Q: How can a small helical binder cover exposed hydrophobic side chains while satisfying the polar groups around them? That is the problem posed by this HicB-like antitoxin domain-containing protein from Desulfolutivibrio.

Target: MYYHAIFDPDDRGGFTVTFPDLPGCITEGDDEQQALTMAADALDGHIQTLKDLGMPVPPPSPHTAILEKSPAGAMVFPVPLAAFESRQKRVNITMGEGLLARVDRAARSESMTRSGFLAVAARSYLNQLTSA

Starting minibinder: SEEELVEFLMAIGFSEDEAREFLRGASKDDLEFLAEVARKIEESEDPEKKLEKFKNRSGRTARAYLRRIRRANQ

Folding the sequences together gives this model.
Amino acid sequence: MYYHAIFDPDDRGGFTVTFPDLPGCITEGDDEQQALTMAADALDGHIQTLKDLGMPVPPPSPHTAILEKSPAGAMVFPVPLAAFESRQKRVNITMGEGLLARVDRAARSESMTRSGFLAVAARSYLNQLTSA
Amino acid sequence: SEEELVEFLMAIGFSEDEAREFLRGASKDDLEFLAEVARKIEESEDPEKKLEKFKNRSGRTARAYLRRIRRANQ
Repeated sequence: MYYHAIFDPDDRGGFTVTFPDLPGCITEGDDEQQALTMAADALDGHIQTLKDLGMPVPPPSPHTAILEKSPAGAMVFPVPLAAFESRQKRVNITMGEGLLARVDRAARSESMTRSGFLAVAARSYLNQLTSA
Repeated sequence: SEEELVEFLMAIGFSEDEAREFLRGASKDDLEFLAEVARKIEESEDPEKKLEKFKNRSGRTARAYLRRIRRANQ
């Protein structure tokens, strides 16, 4: 699932990013790569807010409808919601020894890897930030 | 009203100037969305908890705006 975003160039080589289907979903980036990253983050936060507050999630419009709303000189790109969450990226983290031991013990009891457990826990906590 | 929205945006991390600039640039649909969010939070069983959750999700947007404003003014 994806929503189209309008990337409107600013004077500084960056972009202001809006989502016409999602009123109030606005962000910025210093360059195209950062703008896309910030757009994906803003989209995810906005959808979680709608779900947390029991507000309807508008369906995404076709690209052509969004292009009609796009100002001259702006770009329209699809921003995937599920693809960013499903794509895996290797990261290094630092964690207190006691907490890590508890994480590893719980992961083992649930037949999960350490990274699998942490991903579930992070998703659970992020969902709590959007729910009552 | 606009002043209530300014107060709401300040509660989630905007300065007053930033909140007013954001509202000047926002469409009617954006403003209606923010008013509905504020109403839903106030009507919830735990408004402070809901506000904190919303703040954490929108705080990254506010931080991005703060960085741009600071860079533009340097």

A: Its third and fourth helices pack against target Leu53, Met55 and Ile26, with polar contacts nearby. All structures and binding changes here are computed, not measured. Each variant alters the best binder so far, called the reference.

Q: Binder Ile41, Phe54 and Tyr65 touch target Leu53, Thr49 and Ile26, respectively. Do Ile41 to Phe, Phe54 to Leu and Tyr65 to Arg push predicted affinity up or down?

A: Far down. No reliable pose emerges. Three packing residues change together, so none can be singled out.

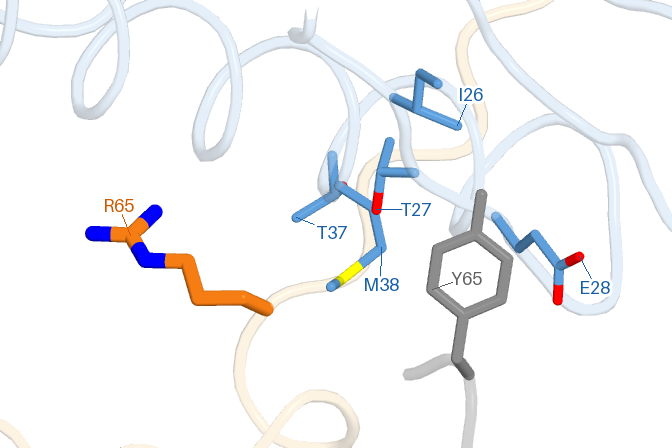
Tyr65 to Arg, overlaid on the earlier pose near target Ile26 and Glu28, with the old side chain gray, the new orange and target residues blue. These views use one predicted model apiece and draw its polar contacts as dashes; the text counts only contacts that most of the models share.

Q: Lys40 lies against target Leu53 and Met55; Ala64 grazes target Thr27 and Glu28. Could Lys40 to Arg with Ala64 to Val cost some grip?

A: No, the predicted grip tightens, and both carry forward. In a shifted pose, Arg40 adds hydrogen bonds to the backbone of target Leu53 and Gly54, while Val64 packs against target Thr27 and Glu28. Arginine's extra donors and valine's added bulk may both help.

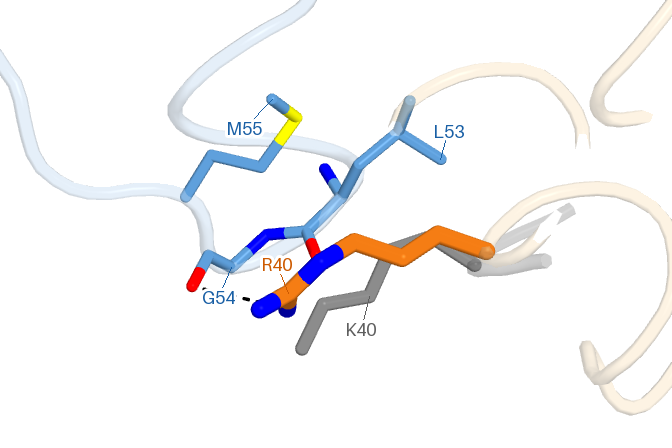
Lys40 to Arg beside target Leu53, Gly54 and Met55.

Q: Asn56 hydrogen-bonds to target Thr113, Ser115 and Gly116; Arg71 pairs with target Glu28. Characterise Asn56 to Tyr with Arg71 to Asn.

A: Unfavourable: modelled binding suffers. Neither replacement keeps a steady contact, so lost polar interactions may be responsible.

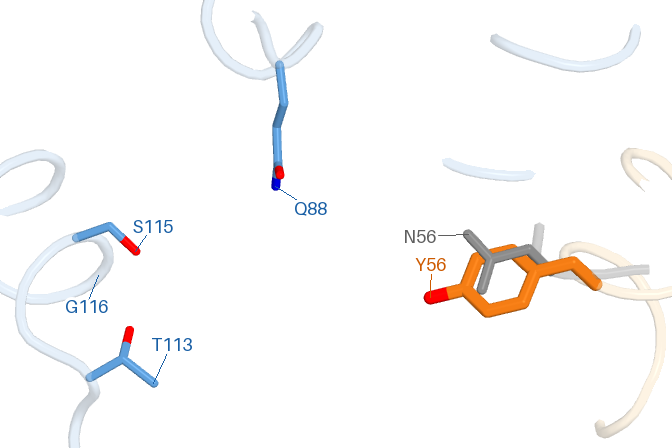
Asn56 to Tyr near target Thr113, Ser115 and Gly116.

Q: Phe14 brushes target Ser111, and Ser58 brushes target Gly45 and Thr49. How would you categorise Phe14 to Glu with Ser58 to Gln?

A: Strongly affinity-reducing, by prediction. The pose moves, and Gln58 hydrogen-bonds to target His46, while Glu14 has no lasting contact. Replacing an aromatic ring with a charge might disturb the binder's own packing.

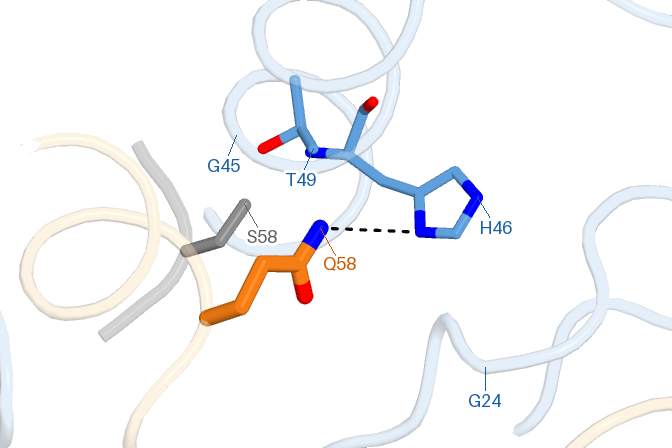
Ser58 to Gln near target Gly45, His46 and Thr49.

Q: Lys53 hardly reaches target Asp52; Thr61 rests on target Ile26. Following Lys53 to Asp and Thr61 to Ser, how does the binder compare?

A: It is predicted to bind better and becomes the reference. Ser61 keeps the packing and hydrogen-bonds to target Ile26's backbone, an exposed strand position that may suit a small hydroxyl. That could outweigh placing binder Asp53 near the like-charged target Asp52.

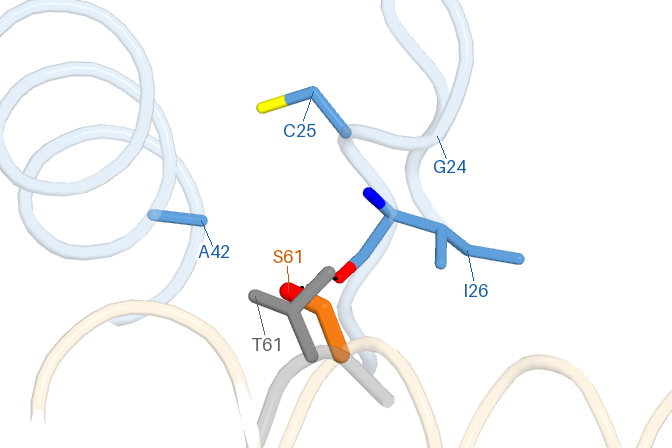
Thr61 to Ser beside target Ile26.

Q: Ile12 skims target Ser111, and Phe54 meets target Thr49. Which way do Ile12 to Val and Phe54 to Ile move affinity?

A: Sharply down, in the prediction. Ile54 touches target Thr49 and Leu53, but binder Ile41 loses target Leu53, and binder Lys50 loses its salt bridge. Both variants replacing Phe54 fare badly, suggesting its ring supports neighbouring residues, though neither isolates it.

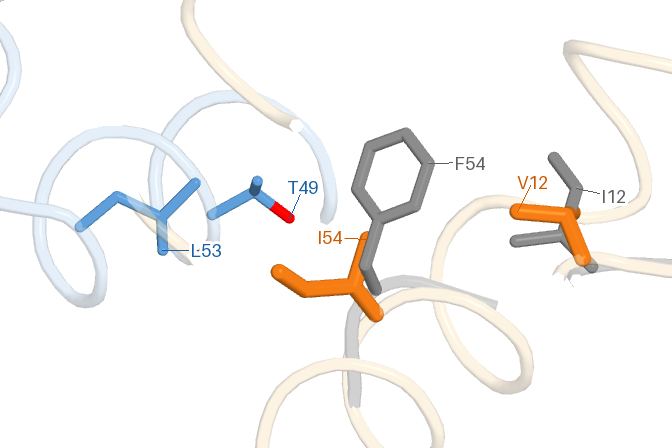
Phe54 to Ile and Ile12 to Val, with target Thr49 and Leu53.

Q: Lys50 forms that bridge with target Asp52; Arg68 leans on target Ile26. Could Lys50 to Gly with Arg68 to Leu weaken the hold?

A: Yes, the modelled hold loosens. Leu68 reaches target Thr16 as well as Ile26, but the bridge disappears, as does binder Arg71's with target Glu28. Glycine may also destabilise the helix.

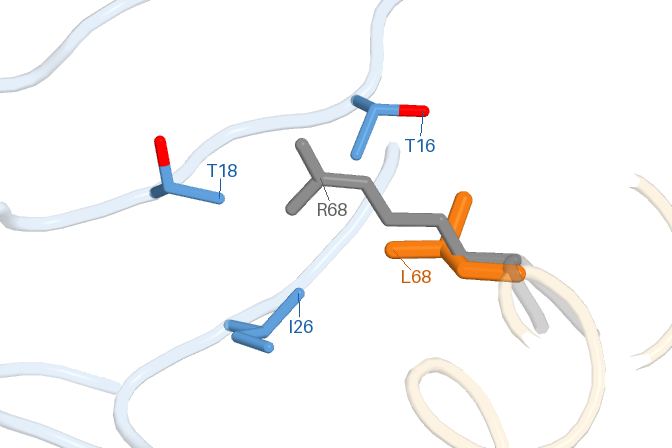
Arg68 to Leu near target Thr16, Thr18 and Ile26.

Q: Phe33 contacts target Pro23, His46, Leu50 and Met55; Glu52 just reaches target Thr113. What is the effect of Phe33 to Asn with Glu52 to Gln?

A: Neutral: predicted binding is about unaltered, and the reference stays. Gln52 has no steady partner. Asn33 hydrogen-bonds to target Pro23's backbone, perhaps offsetting the lost packing.

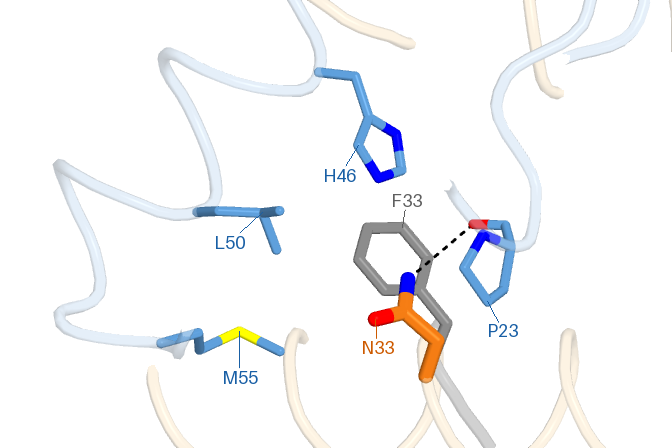
Phe33 to Asn among target Pro23, His46, Leu50 and Met55.

Q: With Phe33 still in that patch and Ser58 grazing target Thr49, categorise Phe33 to Trp with Ser58 to His.

A: Predicted to be affinity-enhancing, so both are kept. Trp33 covers target Pro23, Gly24 and His46. His58 packs against target His46 and Thr49 and hydrogen-bonds to the latter, as binder Arg57 now does. Rings offering both surface and hydrogen bonding plausibly suit this partly polar patch.

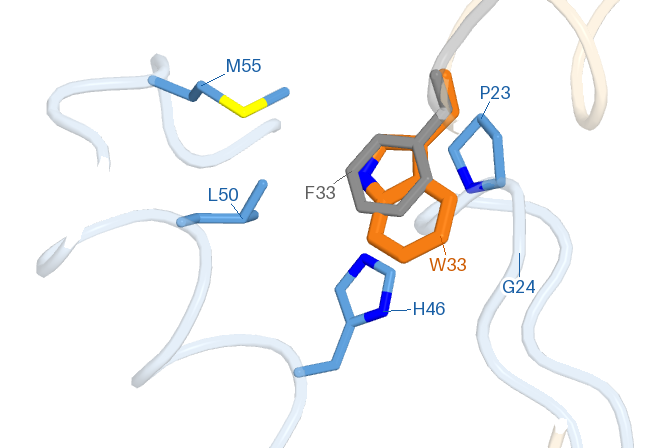
Phe33 to Trp near target Pro23, Gly24 and His46.

Q: Glu36 touches target Met55; Val37 touches target Leu53 and Met55. How does the binder compare after Glu36 to Val and Val37 to Glu?

A: It is expected to bind far worse, with no dependable pose. The swap preserves composition but probably forces a carboxylate against hydrophobic side chains, where shedding water is costly.

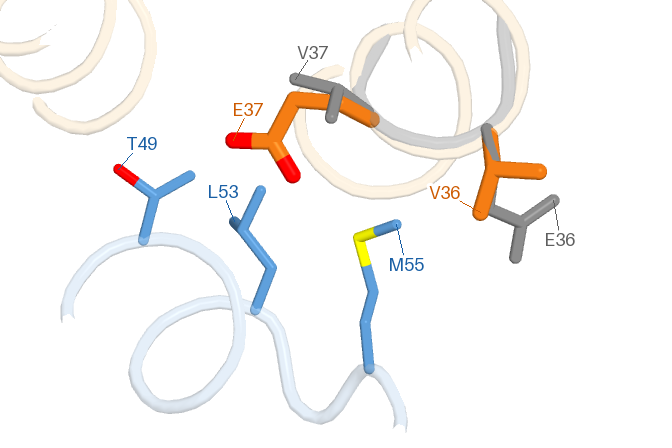
Val37 to Glu and Glu36 to Val, overlaid on the earlier pose near target Leu53 and Met55.

Q: Glu36 adjoins target Met55, Val64 spans target Ile26, Thr27 and Glu28, and Tyr65 meets target Ile26. Do Glu36 to Lys, Val64 to Ser and Tyr65 to Leu raise or lower affinity?

A: They lower it greatly, by prediction. Lys36 and Leu65 keep their partners, but Ser64 retains only target Glu28, and binder Ser61 stops packing against target Ile26. Thinner coverage of this strand may contribute.

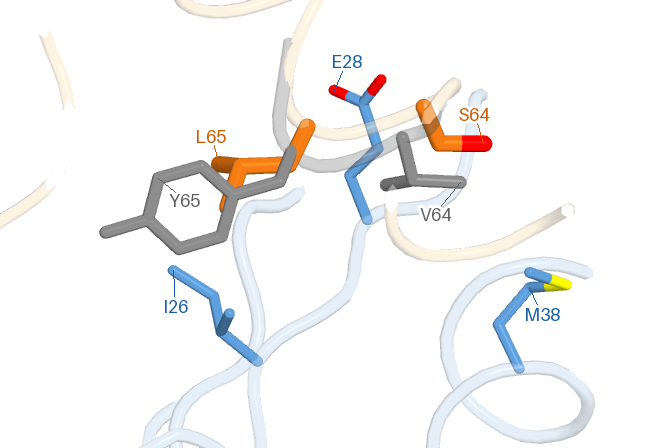
Val64 to Ser and Tyr65 to Leu near target Ile26 and Glu28.

Q: Arg40 bonds to the backbone of target Leu53 and Gly54, and Tyr65 sits on target Ile26. Might Arg40 to Asn with Tyr65 to Trp cost grip?

A: Yes, the computed grip loosens greatly. Trp65 adds target Gly24, but Asn40 merely touches target Leu53, apparently too short to make the backbone bonds.

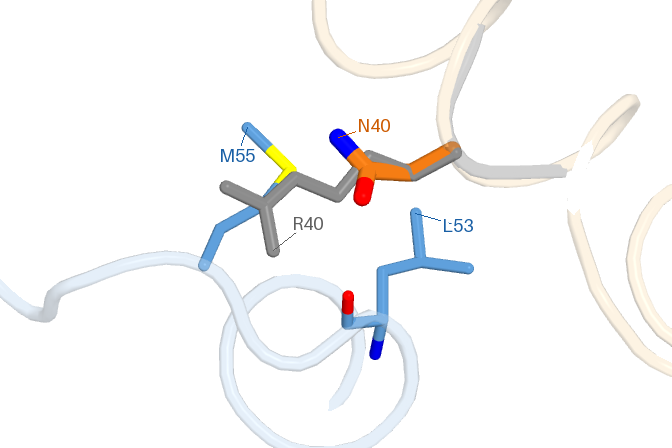
Arg40 to Asn near target Leu53 and Met55.

Q: Val64 covers target Ile26 through Glu28, while Arg71 now lacks a steady partner. Characterise Val64 to Ala with Arg71 to Tyr.

A: Unfavourable for predicted binding. Tyr71 finds target Asp11, but Ala64 and binder Ser61 both lose packing against target Ile26. Again, a smaller residue at 64 seems to leave the strand less covered.

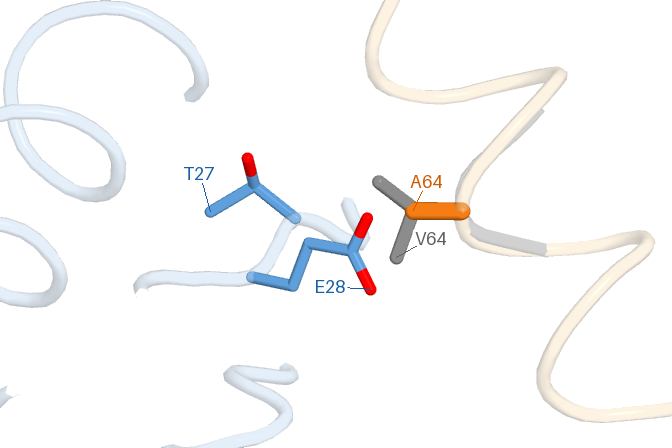
Val64 to Ala beside target Thr27 and Glu28.

Q: Val37 contacts target Leu53 and Met55. Arg57 lies along target Gly45 and Gln48, hydrogen-bonds to target Thr49 and pairs with target Asp52. Where do Val37 to Leu and Arg57 to Gln fall?

A: The pair is affinity-reducing in the model. Leu37 keeps both partners, while Gln57 only brushes target Gly45 and Thr49. Either leucine's different shape or lost contact along the target helix could matter.

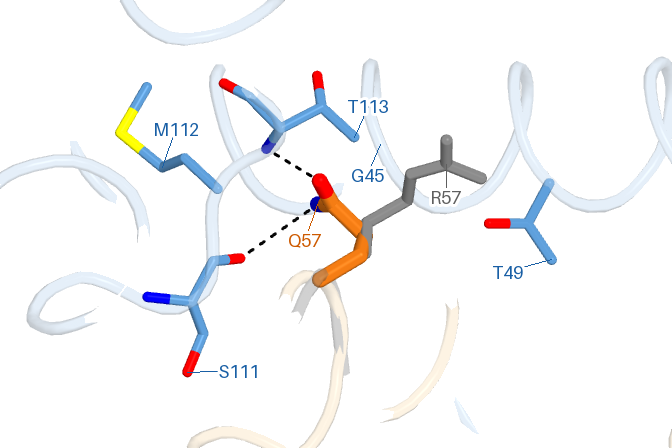
Arg57 to Gln near target Gly45 and Thr49.

Q: Phe22, Ala26 and Asn56 have no steady target contacts in this reference. How does it compare after Phe22 to Leu, Ala26 to Met and Asn56 to Arg?

A: The variant is predicted to bind better, and all three carry forward. None gains a steady contact. Binder Asp30 picks up target Pro23 while other contacts lapse, which leaves the improvement unexplained.

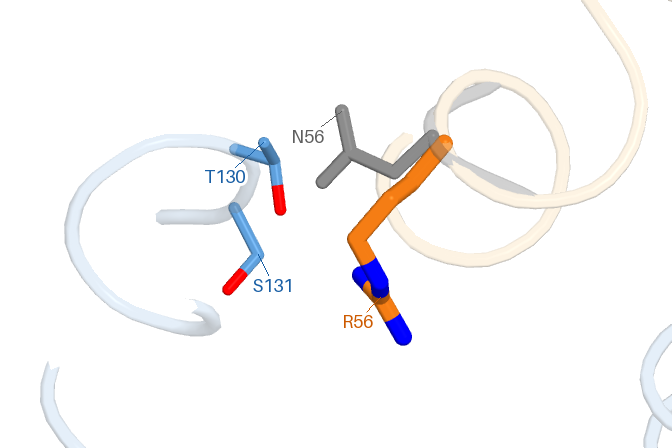
Asn56 to Arg, with target Thr130 and Ser131.

Q: Arg56 has no regular partner; Ser61 bonds to target Ile26's backbone. Do Arg56 to Met and Ser61 to Arg send affinity up or down?

A: Down, as modelled. Met56 stays unengaged. Arg61 touches target Ile26, Thr27 and Ala42 but lacks the hydrogen bond, and binder His58 loses target His46. The position may favour something small.

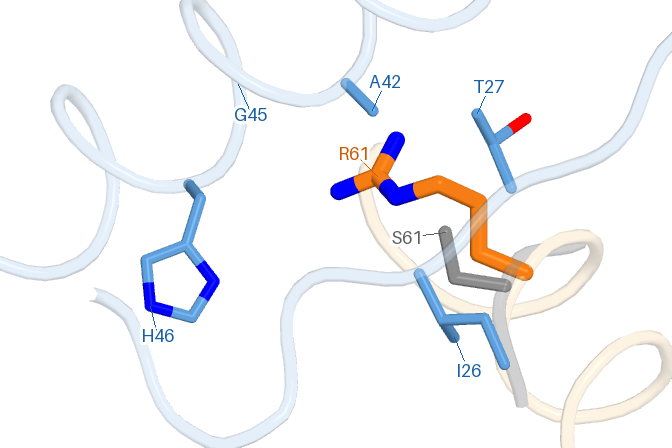
Ser61 to Arg near target Ile26, Thr27 and Ala42.

Q: Arg57 engages target Gly45, Gln48, Thr49 and Asp52; Tyr65 contacts target Ile26. Could Arg57 to Ile with Tyr65 to Met loosen the grip?

A: No, the predicted grip stays much as before, and the reference stands. Ile57 touches only target Gly45, while Met65 covers target Gly24 and Ile26. Either arginine's polar bonds are dispensable or methionine compensates.

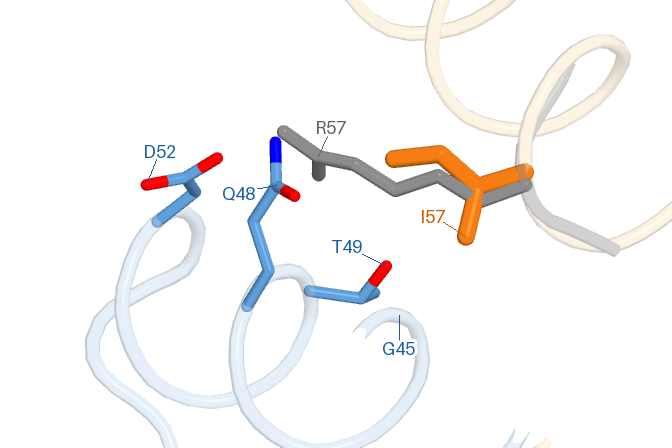
Arg57 to Ile near target Gly45, Gln48, Thr49 and Asp52.

Q: Asp30 touches target Pro23 and bonds to target Gly24's backbone; Arg40 bonds to target Leu53 and Gly54. What is the effect of Asp30 to Asn with Arg40 to Asn?

A: Very unfavourable: computed binding suffers badly. Asn30 keeps its hydrogen bond but loses packing; Asn40 keeps packing but loses both bonds. Two heavy losses share Asn40, implicating it without isolating it.

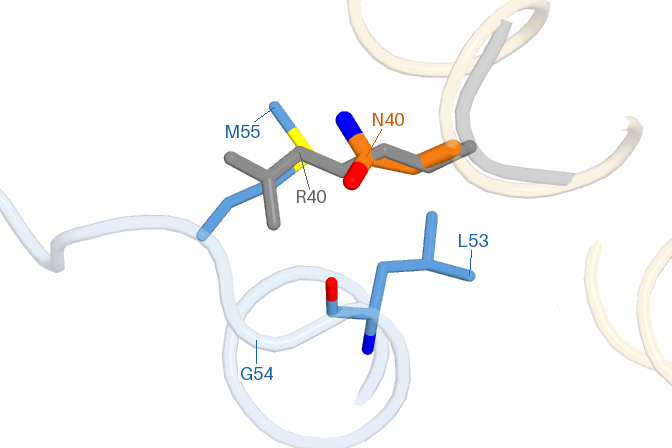
Arg40 to Asn beside target Leu53, Gly54 and Met55.

Q: Val37 meets target Leu53 and Met55, Arg57 the helix around target Gln48, and Val64 target Ile26 through Glu28. Categorise Val37 to Ile, Arg57 to Tyr and Val64 to Phe.

A: Strongly affinity-reducing, by prediction. Ile37 keeps its partners, Tyr57 packs without polar bonds, and Phe64 trades target Ile26 for Met38. Extra bulk at either valine position may spoil the fit.

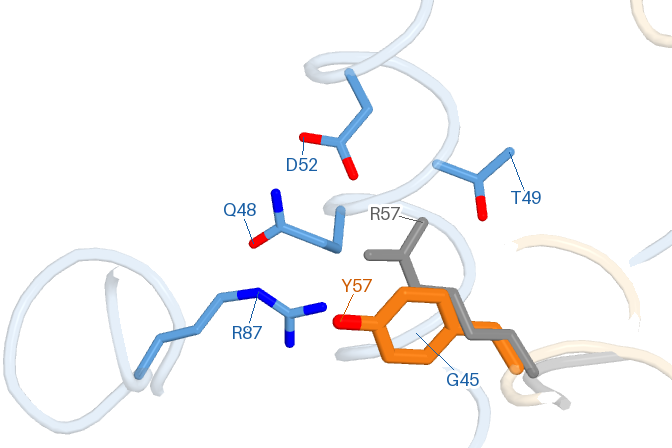
Arg57 to Tyr near target Gly45, Gln48, Thr49 and Asp52.

Q: Which design is best overall?

A: The reference that introduced Leu22, Met26 and Arg56, which also inherits Trp33, Arg40, Asp53, His58, Ser61 and Val64. It is predicted to bind far better than the start, with a confidently modelled interface.

Final binder: SEEELVEFLMAIGFSEDEARELLRGMSKDDLEWLAEVARRIEESEDPEKKLEDFKRRHGRSARVYLRRIRRANQ

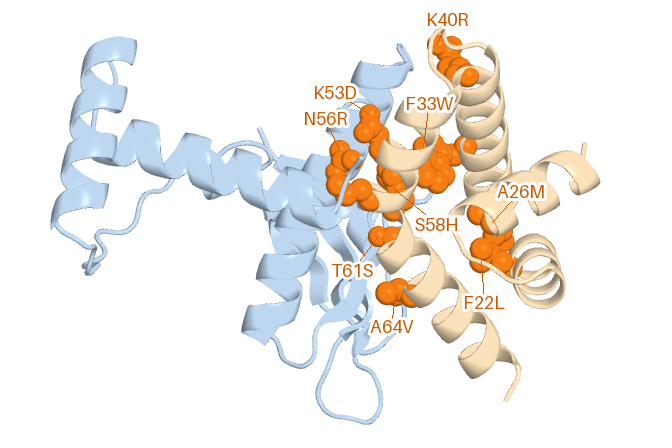
The final complex, target pale blue and binder pale orange, with side chains differing from the start as orange spheres.

Q: What does this target want from a binder?

A: The predictions favour compact hydrophobic packing flanked by hydrogen bonds to its backbone, though grouped substitutions leave individual credit uncertain. At target Leu53 and Met55, that means binder Val37 and Ile41, with Arg40 long enough to reach the backbone. Along target Ile26 to Glu28, it means a small hydroxyl at binder position 61, valine at 64, and tyrosine or perhaps methionine at 65.

Between these patches, the predictions favour binder Asp30 bonding to target Gly24, and the rings of Trp33 and His58 around target His46. Binder Arg57 complements target Gln48, Thr49 and Asp52 but appears replaceable in some settings. They argue against charge at binder position 37, shortening Arg40, replacing Phe54, enlarging Ser61 or resizing Val64.